Substitutions in a three-dimensional contact: a helical minibinder against UPF0235 protein A2Y55_01805

The target is UPF0235 protein A2Y55_01805 from Actinomycetota, and its sequence is: MKRPRTSLRLRVVPGAKRSGIVGRYGDAWKIRVVAAPEAGRANEAVLDVLAQTLDLPRRSLELTAGKASRDKVVALEGMTGEVADTMLAAAAESDR
The starting minibinder is: GPALERAVDRFMRELLRDYEAARGLPPEEMRERLLRETARKARRARLPARIAREFLQLIAATDFDDRREVERLAREFERLRRRIAREIRRAARR

Here is the predicted structure of the unmutated complex.
């Protein structure tokens, strides 16, 4: 069986006091990151938050769109979209 | 360690209660309930995300329209719990 792949749409809020999954934002997940708004730093921080939250290796994550935008797309390898969404929803609830 | 093993055991009891409580629901509703409650309870128990993912993947891979697969799911949960318990014990011996 092939390893599952999925893409997540994200809305990123840089410069936060703490990183975390905020919740749904339309078809996207809203994520806050501590990193400064500079695109390269926020991009790395977003991948770190997702890898930690989903317990995936960093190499399983790829930023595929939105390098200079708050609206980003990240591809995941090793997890279905449904499982990812379920885990992100639980993480957002814990953070409230 | 012993604390993690106890947390997994408590989590399993809750998961099996959720499974039994949801058996009367329409297939898609049962599936949604189990996914949601499993993720919530695993996080509340502070289980490693890898452990939560394994249970979620098992639920997600089950065809809830197939009664035999649903009946088997409780046994699959217990098999998974036993494998995880062995891994926890093995890690503790290092």
């Amino acid at each position: 069986m092939k390893r599952p792949r999925t893409s997540l749409r994200l809305r990123v809020v840089p410069g936060a006091k703490r990183s975390g999954i905020v919740g749904r934002y339309g078809d996207a997940w809203k994520i806050r990151v501590v990193a400064a708004p500079e695109a390269g730093r926020a991009n790395e921080a977003v991948l770190d938050v997702l890898a930690q939250t989903l317990d995936l290796p960093r190499r399983s994550l790829e930023l595929t769109a939105g390098k200079a935008s708050r609206d980003k797309v990240v591809a995941l390898e090793g997890m279905t979209g449904e499982v990812a969404d379920t885990m992100l929803a639980a993480a957002a609830e814990s953070d409230r | 360690g012993p604390a993690l093993e106890r947390a997994v055991d408590r989590f399993m009891r809750e998961l099996l209660r959720d499974y039994e409580a949801a058996r009367g629901l329409p297939p898609e509703e049962m599936r949604e309930r189990l996914l949601r409650e499993t993720a919530r309870k695993a996080r509340r128990a502070r289980l490693p995300a890898r452990i939560a993912r394994e249970f979620l993947q098992l639920i997600a891979a089950t065809d809830f329209d197939d009664r035999r697969e649903v009946e088997r799911l409780a046994r699959e949960f217990e098999r998974l719990r036993r494998r995880i318990a062995r891994e926890i014990r093995r890690a503790a011996r290092r």
Nothing here has been tested in the laboratory: the structures and the effects of every substitution are model-based predictions.

The first mutant carries R31→E + A49→G, and its parent is the starting design. On helix 2 of the binder, R31 forms a salt bridge with the target's E82; on helix 3, the small A49 rests against the target's D55. The pair brings a large predicted loss, and the parent is kept. The model no longer places this mutant reliably on the target, so there are no new contacts to read. A likely contributor is charge: glutamate at 31 would face the target's E82 with like charge, where arginine had the opposite one. The two substitutions are not separated, so the glycine may also matter.

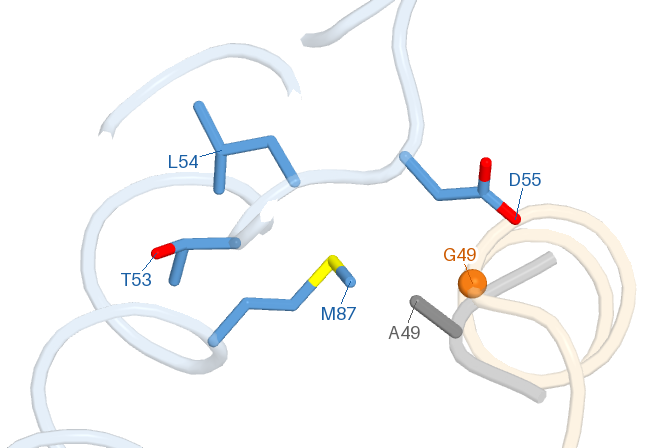
Close-up of A49→G, old side chain gray and new one orange, with target residues T53, L54, D55 and M87 in blue. These views use one predicted model apiece and draw its polar contacts as dashes; only those that persist from model to model count as bonds in the text.

The next mutant, again built on the starting design, combines R40→H + A49→V. The binder's R40, on helix 2, packs on the target's E93 and pairs with it in a salt bridge, while A49 touches D55 as before. This double mutant is predicted to destabilize the complex, though less drastically than the previous one, and the parent stays. H40 still hydrogen-bonds to E93 but no longer forms the salt bridge, and V49 still packs on D55. Nearby, the backbone of the binder's R50 loses its hydrogen bond to D55. Histidine is a weaker partner for an acid than arginine, which is probably part of the cost; the share due to valine is unknown.

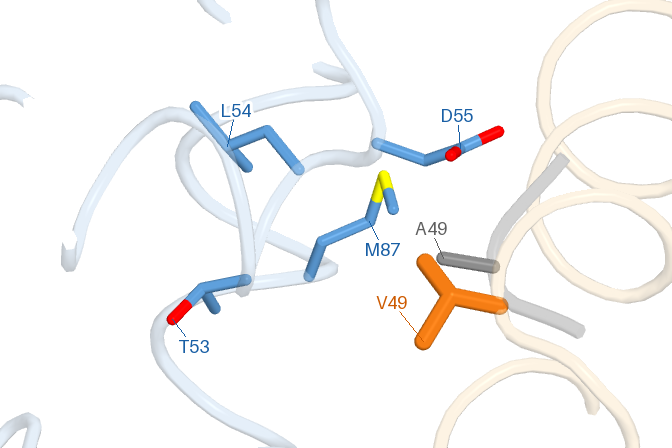
Close-up of A49→V, with target residues T53, L54, D55 and M87.

R50→Y + L56→E comes next, on the same parent. Both positions are on helix 3. R50 contributes a hydrogen bond from its own backbone to the target's D55, and L56 packs on a patch made by the target's V83, T86 and M87. The outcome is a large predicted loss, so nothing is carried forward. No dependable placement on the target remains. The glutamate offers the simplest explanation: it would set a charged group against a largely greasy patch where leucine had been at home. The tyrosine changes at the same time, so its part cannot be judged.

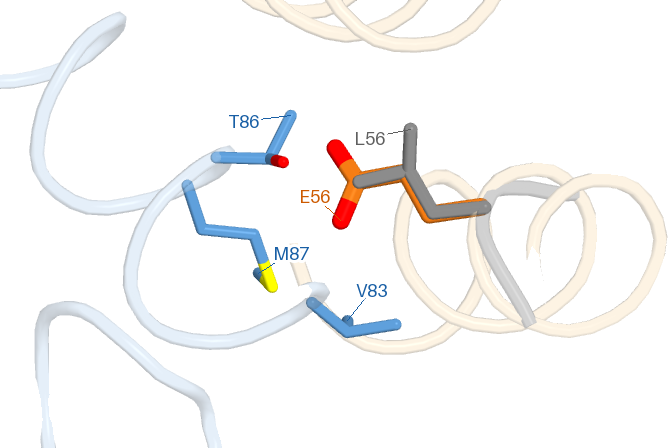
Close-up of L56→E, with the mutant laid onto the parent's pose and target residues V83, T86 and M87 drawn.

The following mutant changes three contact residues of the same parent: L35→K + R43→N + R53→T. On helix 2, L35 packs on the target's E82, and R43 packs on A90 and A91 and hydrogen-bonds to S94. On helix 3, the side chain of R53 hydrogen-bonds to the target's backbone at L54 and D55 and also covers M79 and M87. The triple mutant is predicted to destabilize the complex severely, and the parent remains. Its position on the target is too uncertain to describe contacts. One plausible factor is size, since threonine is too small to cover the two methionines as arginine does, but three changes at once leave the blame shared.

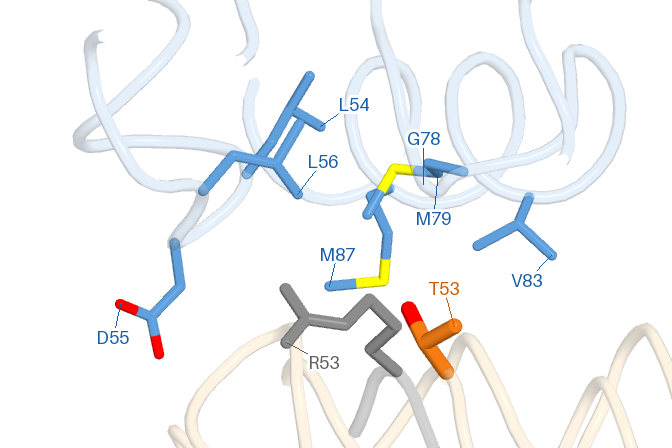
Close-up of R53→T, with target residues L54, D55, L56, G78, M79, V83 and M87.

Now consider R43→V + R46→G + L56→V, still on the starting design. R43 and L56 have the contacts described above; R46 lies in a loop and has no steady contact with the target. Here the model gives a large predicted gain, and the triple mutant becomes the new parent. V43 keeps its packing on the target's A90 but gives up A91 and the hydrogen bond to S94. V56 still packs on V83, T86 and M87. Around them, the binder's A52 now packs on M87 and R53 on D55, while A49 loses its packing on D55, R50 its backbone hydrogen bond to D55, and R53 its hydrogen bond to the backbone of L54. Valine may suit the nonpolar A90 better than a charged arginine, but the contact changes run both ways and do not explain so large a gain. Nor can it be assigned to any one substitution.

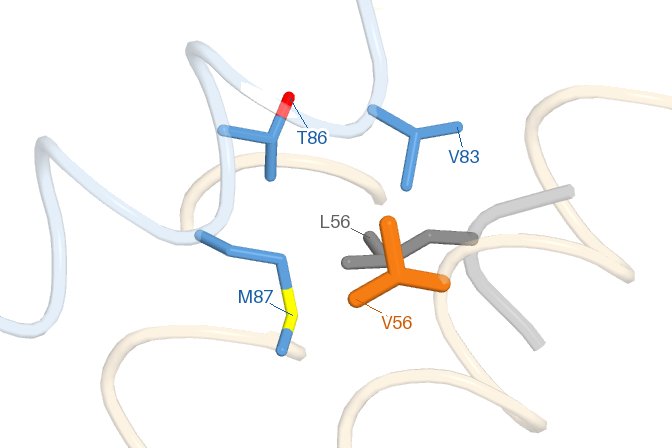
Close-up of L56→V, with target residues V83, T86 and M87.

On this new parent, R31→S + R53→I removes two arginines. R31 holds its salt bridge with the target's E82. R53 now has a salt bridge with D55, a side-chain hydrogen bond to the backbone of D55, and packing on D55, M79 and M87. There is essentially no predicted change, and the parent is retained. S31 makes only slight contact with E82, whereas I53 packs on L54, D55, M79 and M87. Isoleucine is a good hydrophobic partner for the methionines, which may offset the lost polar contacts. In this pairing, at least, neither salt bridge looks indispensable.

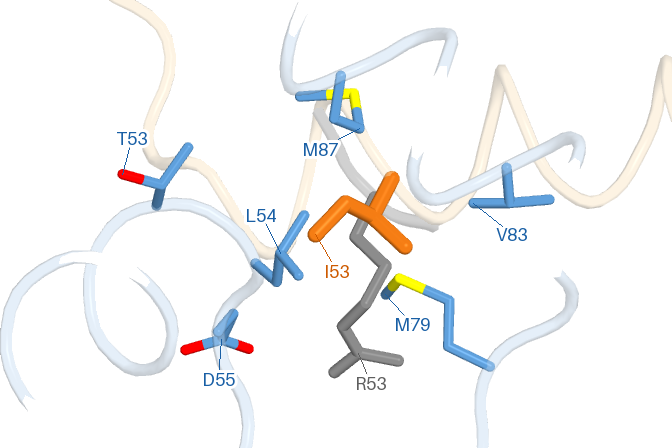
Close-up of R53→I, with target residues T53, L54, D55, M79, V83 and M87.

The next mutant rebuilds part of helix 3 with A49→K + R53→M + Q57→M. In the parent, A49 lies only lightly against the target's Q52, T53, D55 and M87, R53 has the contacts just listed, and Q57 packs on V83. The result is a large predicted loss, and the parent stands. K49 packs on D55, M53 packs on L54, M79, V83 and M87, and M57 still packs on V83. Elsewhere on the binder, R50 loses D55, A52 loses M87 and V56 loses T86. The loss of R53's polar contacts is a poor explanation by itself, because the isoleucine mutant lost them too at little cost. The contacts leave the cause open.

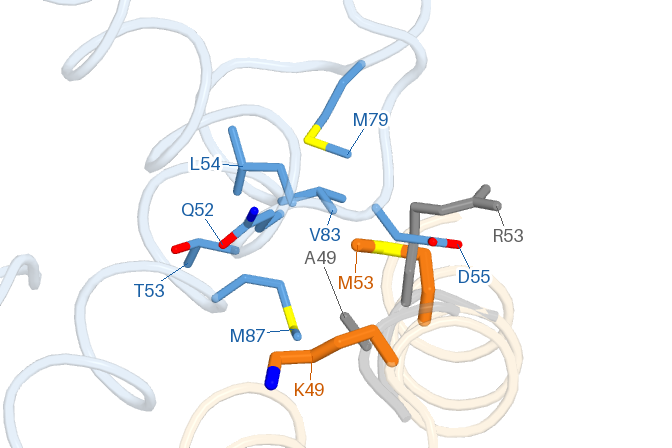
Close-up of R53→M and A49→K, with target residues Q52, T53, L54, D55, M79, V83 and M87.

Aromatic residues enter helix 3 with A52→Y + R53→F + Q57→R. A52 packs on the target's M87, R53 reaches D55, M79 and M87, and Q57 packs on V83. This mutant is predicted to destabilize the complex strongly, so the parent is unchanged. The model finds no trustworthy arrangement for it against the target. Bulk is a reasonable suspect: tyrosine is far larger than the alanine it replaces beside M87, and may not fit there. The other two substitutions could contribute as well.

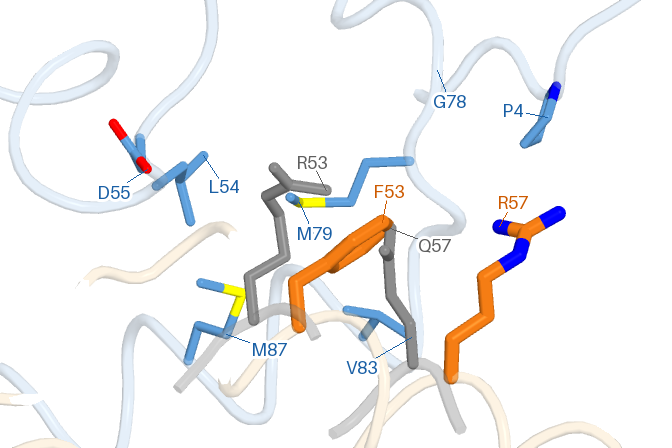
Close-up of R53→F and Q57→R, with target residues P4, L54, D55, G78, M79, V83 and M87.

V43→S + R50→K returns to position 43. In the parent, V43 packs on the target's A90, and R50 packs on D55. The outcome is a predicted loss, short of the most severe ones, and the parent is kept. What makes this mutant instructive is that S43 appears to gain contacts: it still packs on A90 and adds hydrogen bonds to the backbone of A90 and to S94. K50 also keeps its packing on D55. Meanwhile the binder's A52 and V56 both lose their packing on M87. Serine is less hydrophobic than valine, which may be why the extra hydrogen bonds do not pay, although the lysine could share the responsibility.

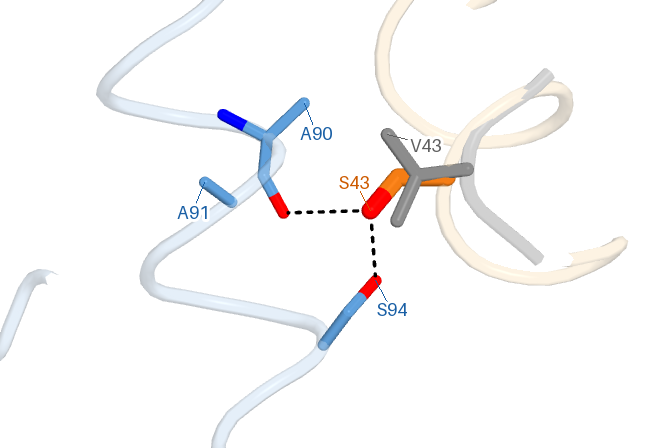
Close-up of V43→S, with target residues A90, A91 and S94.

The next pair is L35→V + A52→M, on the same parent. L35 packs on the target's E82 from helix 2, and A52 packs on M87 from helix 3. The model predicts a large loss, and neither substitution is adopted. V35 now packs on T86 instead of E82. M52 does pack on M87, but the binder's V56 no longer does. Valine is shorter than leucine, which may account for the lost contact with E82. That seems too small a change to explain the whole loss, and the contacts offer nothing more decisive.

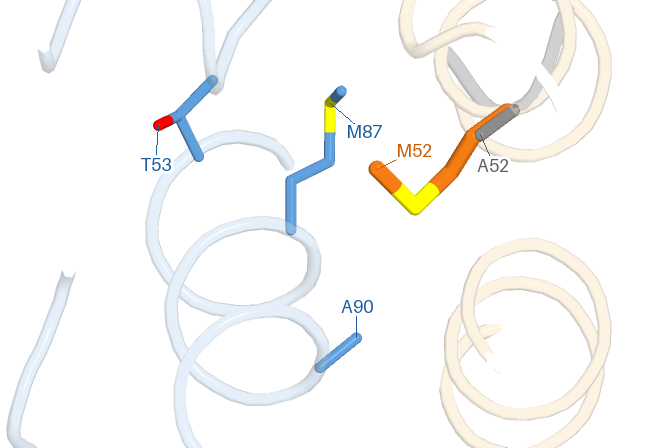
Close-up of A52→M, with target residues T53, M87 and A90.

R40→K + R50→Y + A52→E follows. R40 packs on the target's E93 and forms a salt bridge with it, R50 packs on D55, and A52 packs on M87. Again there is a large predicted loss, and the parent is unchanged. The mutant cannot be positioned on the target with any assurance. Lysine keeps the positive charge at 40, so charge there is not the obvious culprit. The glutamate at 52 is a better candidate, because it would bring a charge up to the hydrophobic M87. Tyrosine at 50 remains a possible cause too.

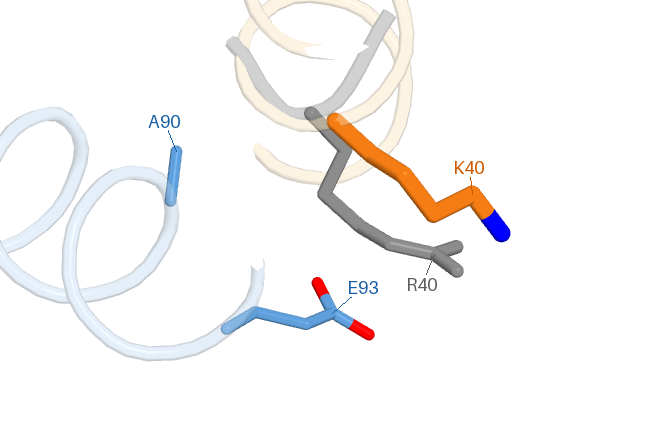
Close-up of R40→K, with the mutant laid onto the parent's pose and target residues A90 and E93 drawn.

Two neighbours on helix 2 change in A39→I + R40→Y. A39 packs on the target's T86, and R40 has its packing and salt bridge with E93. The double mutant is predicted to destabilize the complex by a wide margin, and the parent stays in place. No contacts can be quoted, since the model does not settle on a binding arrangement. Tyrosine lacks the positive charge that arginine offers to E93, a probable part of the problem. Isoleucine is also bulkier than alanine, and this mutant cannot say which change matters more.

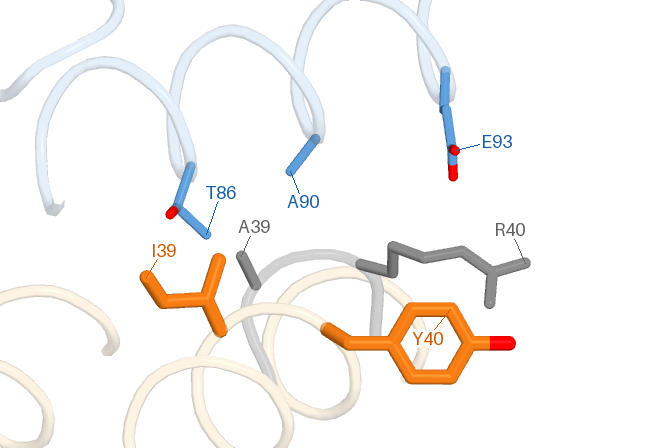
Close-up of A39→I and R40→Y, with target residues T86, A90 and E93.

Q57→E + A74→P joins a contact position to a distant one. Q57 packs on the target's V83, while A74, on helix 4, has no steady contact with the target. This mutant shows a plain predicted gain and becomes the parent. E57 still packs on V83, and P74 still touches nothing on the target. The binder's R53 gains a side-chain hydrogen bond to the backbone of G78 but loses its salt bridge with D55. Glutamate is close to glutamine in size, which fits the unchanged packing. The source of the gain is less clear, and neither substitution can claim it alone.

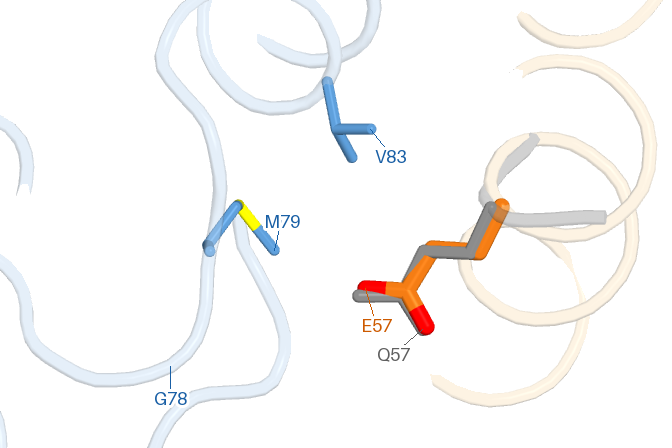
Close-up of Q57→E, with target residues G78, M79 and V83.

I59→V + E71→D, on the updated parent, alters two residues without steady target contacts, one on helix 3 and the other on helix 4. The mutant is predicted to be level with its parent, which is retained. Neither new side chain makes a steady contact with the target. Both substitutions are conservative, trimming size while keeping hydrophobic or acidic character, so a neutral result is unsurprising.

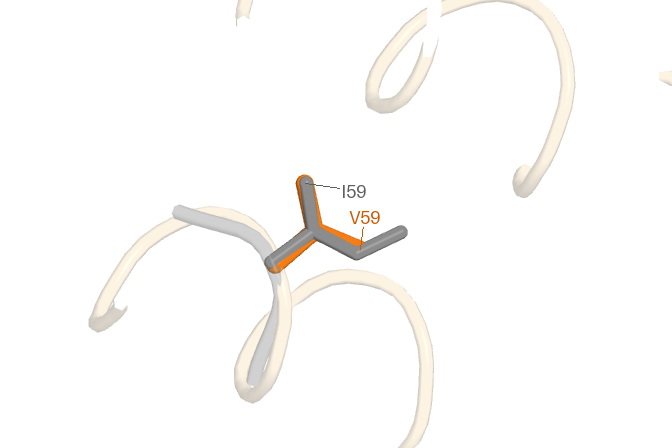
Close-up of I59→V, with no target residue near enough to be drawn.

E71→D + R90→A stays on helix 4, where neither parent residue has a steady contact with the target. Once more the model sees no meaningful difference, and the parent is kept. D71 and A90 of the binder remain away from the interface. Removing the arginine's charge seems to matter little here, probably because it has no target partner.

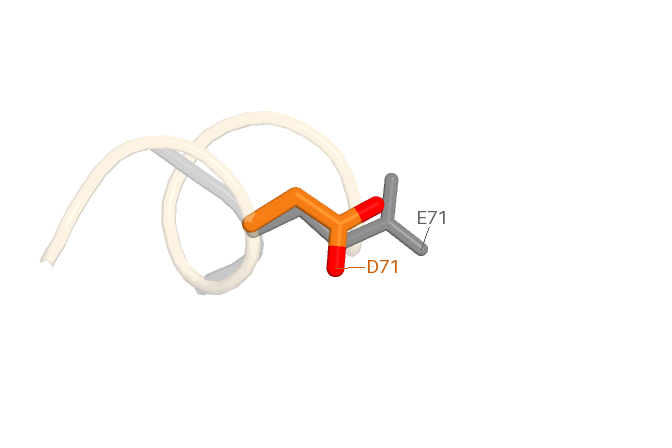
Close-up of E71→D, with no target residue near enough to be drawn.

A52→Q + E71→D + I84→T mixes one interface position with two on helix 4. In this parent A52 has only a slight contact with the target's M87, and E71 and I84 have no steady ones. The predicted stability of the complex is about the same, and the parent remains. Q52 also grazes M87, while D71 and T84 stay clear of the target. Glutamine is polar but uncharged, which may make it easier to accommodate near the methionine than glutamate.

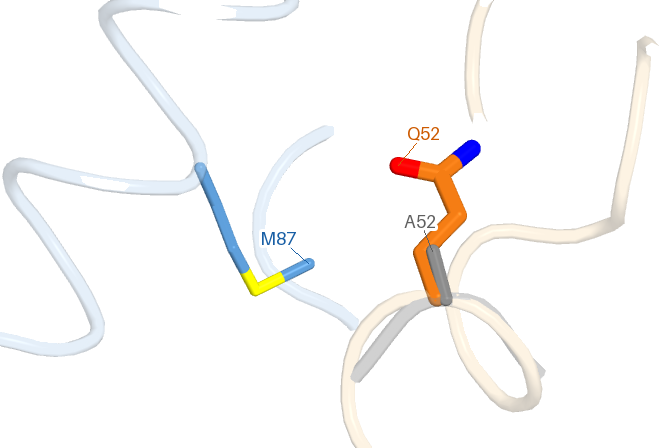
Close-up of A52→Q, with target residue M87.

P2→A + A52→Q tests glutamine at 52 in other company. P2, on helix 1, has no steady contact with the target, and A52 touches M87 only slightly. There is no appreciable predicted change, so the parent is carried through. A2 makes no steady contact, but Q52 now packs on M87. The added packing brings no visible benefit, and the contacts do not show why.

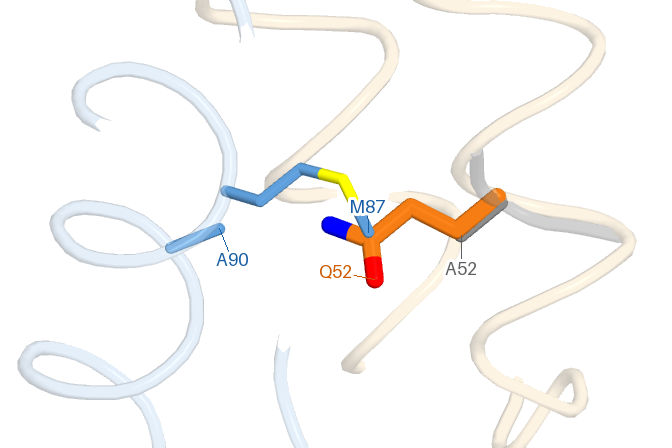
Close-up of A52→Q, with target residues M87 and A90.

The best design overall is therefore the mutant that added Q57→E + A74→P to R43→V + R46→G + L56→V. It is predicted to be far better than the starting design, with a confidently modelled interface. Its sequence is: GPALERAVDRFMRELLRDYEAARGLPPEEMRERLLRETARKAVRAGLPARIAREFVELIAATDFDDRREVERLPREFERLRRRIAREIRRAARR

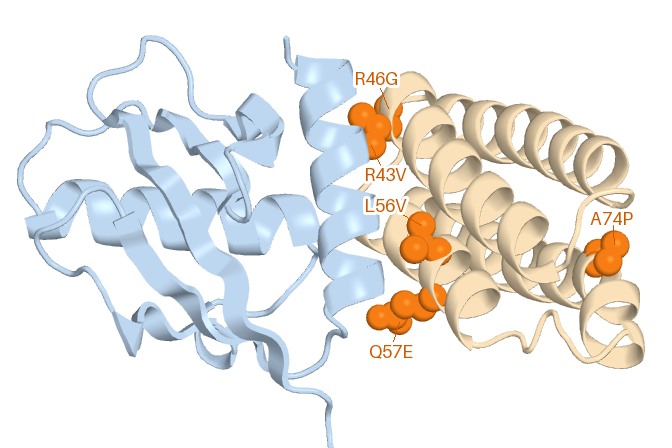
The whole final complex, with the target pale blue, the binder pale orange and the side chains that differ from the start shown as orange spheres.

What, then, do the predictions favor in a binder for this target? They favor two neighbouring helices. On helix 2, R31 and R40 place positive charge opposite the target's E82 and E93. Arginine at 40 is the safer choice, since all three mutants that replace it lose, though always alongside other changes. At 31, serine is tolerated in one pairing, while the acidic residue appears in a severe loss. L35 and A39 complete this side by packing on E82 and T86; their replacements appear only in losing combinations. At 43, a small hydrophobic valine against A90 belongs to the best design, and polar asparagine and serine appear only in losses.

On helix 3, position 56 wants a hydrophobic side chain for V83 and T86: valine is in the best design, and glutamate is in a severe loss. R53 is best kept as arginine, able to reach the backbone of D55 and G78 while covering M79 and M87, although isoleucine holds level in one mutant. Position 57 accepts glutamate against V83. The predictions also favor keeping A49 small and R50 as arginine beside D55, with the caution that neither was tested alone. At 52, alanine and glutamine are equivalent, whereas tyrosine, methionine and glutamate appear only in large losses.

The main things to avoid are acidic side chains facing E82 or the hydrophobic patch around V83 and M87, and bulky aromatics on the contact face of helix 3. E57 shows that the warning about acids depends on position. Counting contacts is not enough either: S43 gained hydrogen bonds in a mutant predicted to be worse. Away from the interface, most substitutions tried are neutral, but R46→G and A74→P both arrived with gains, so their contribution remains open.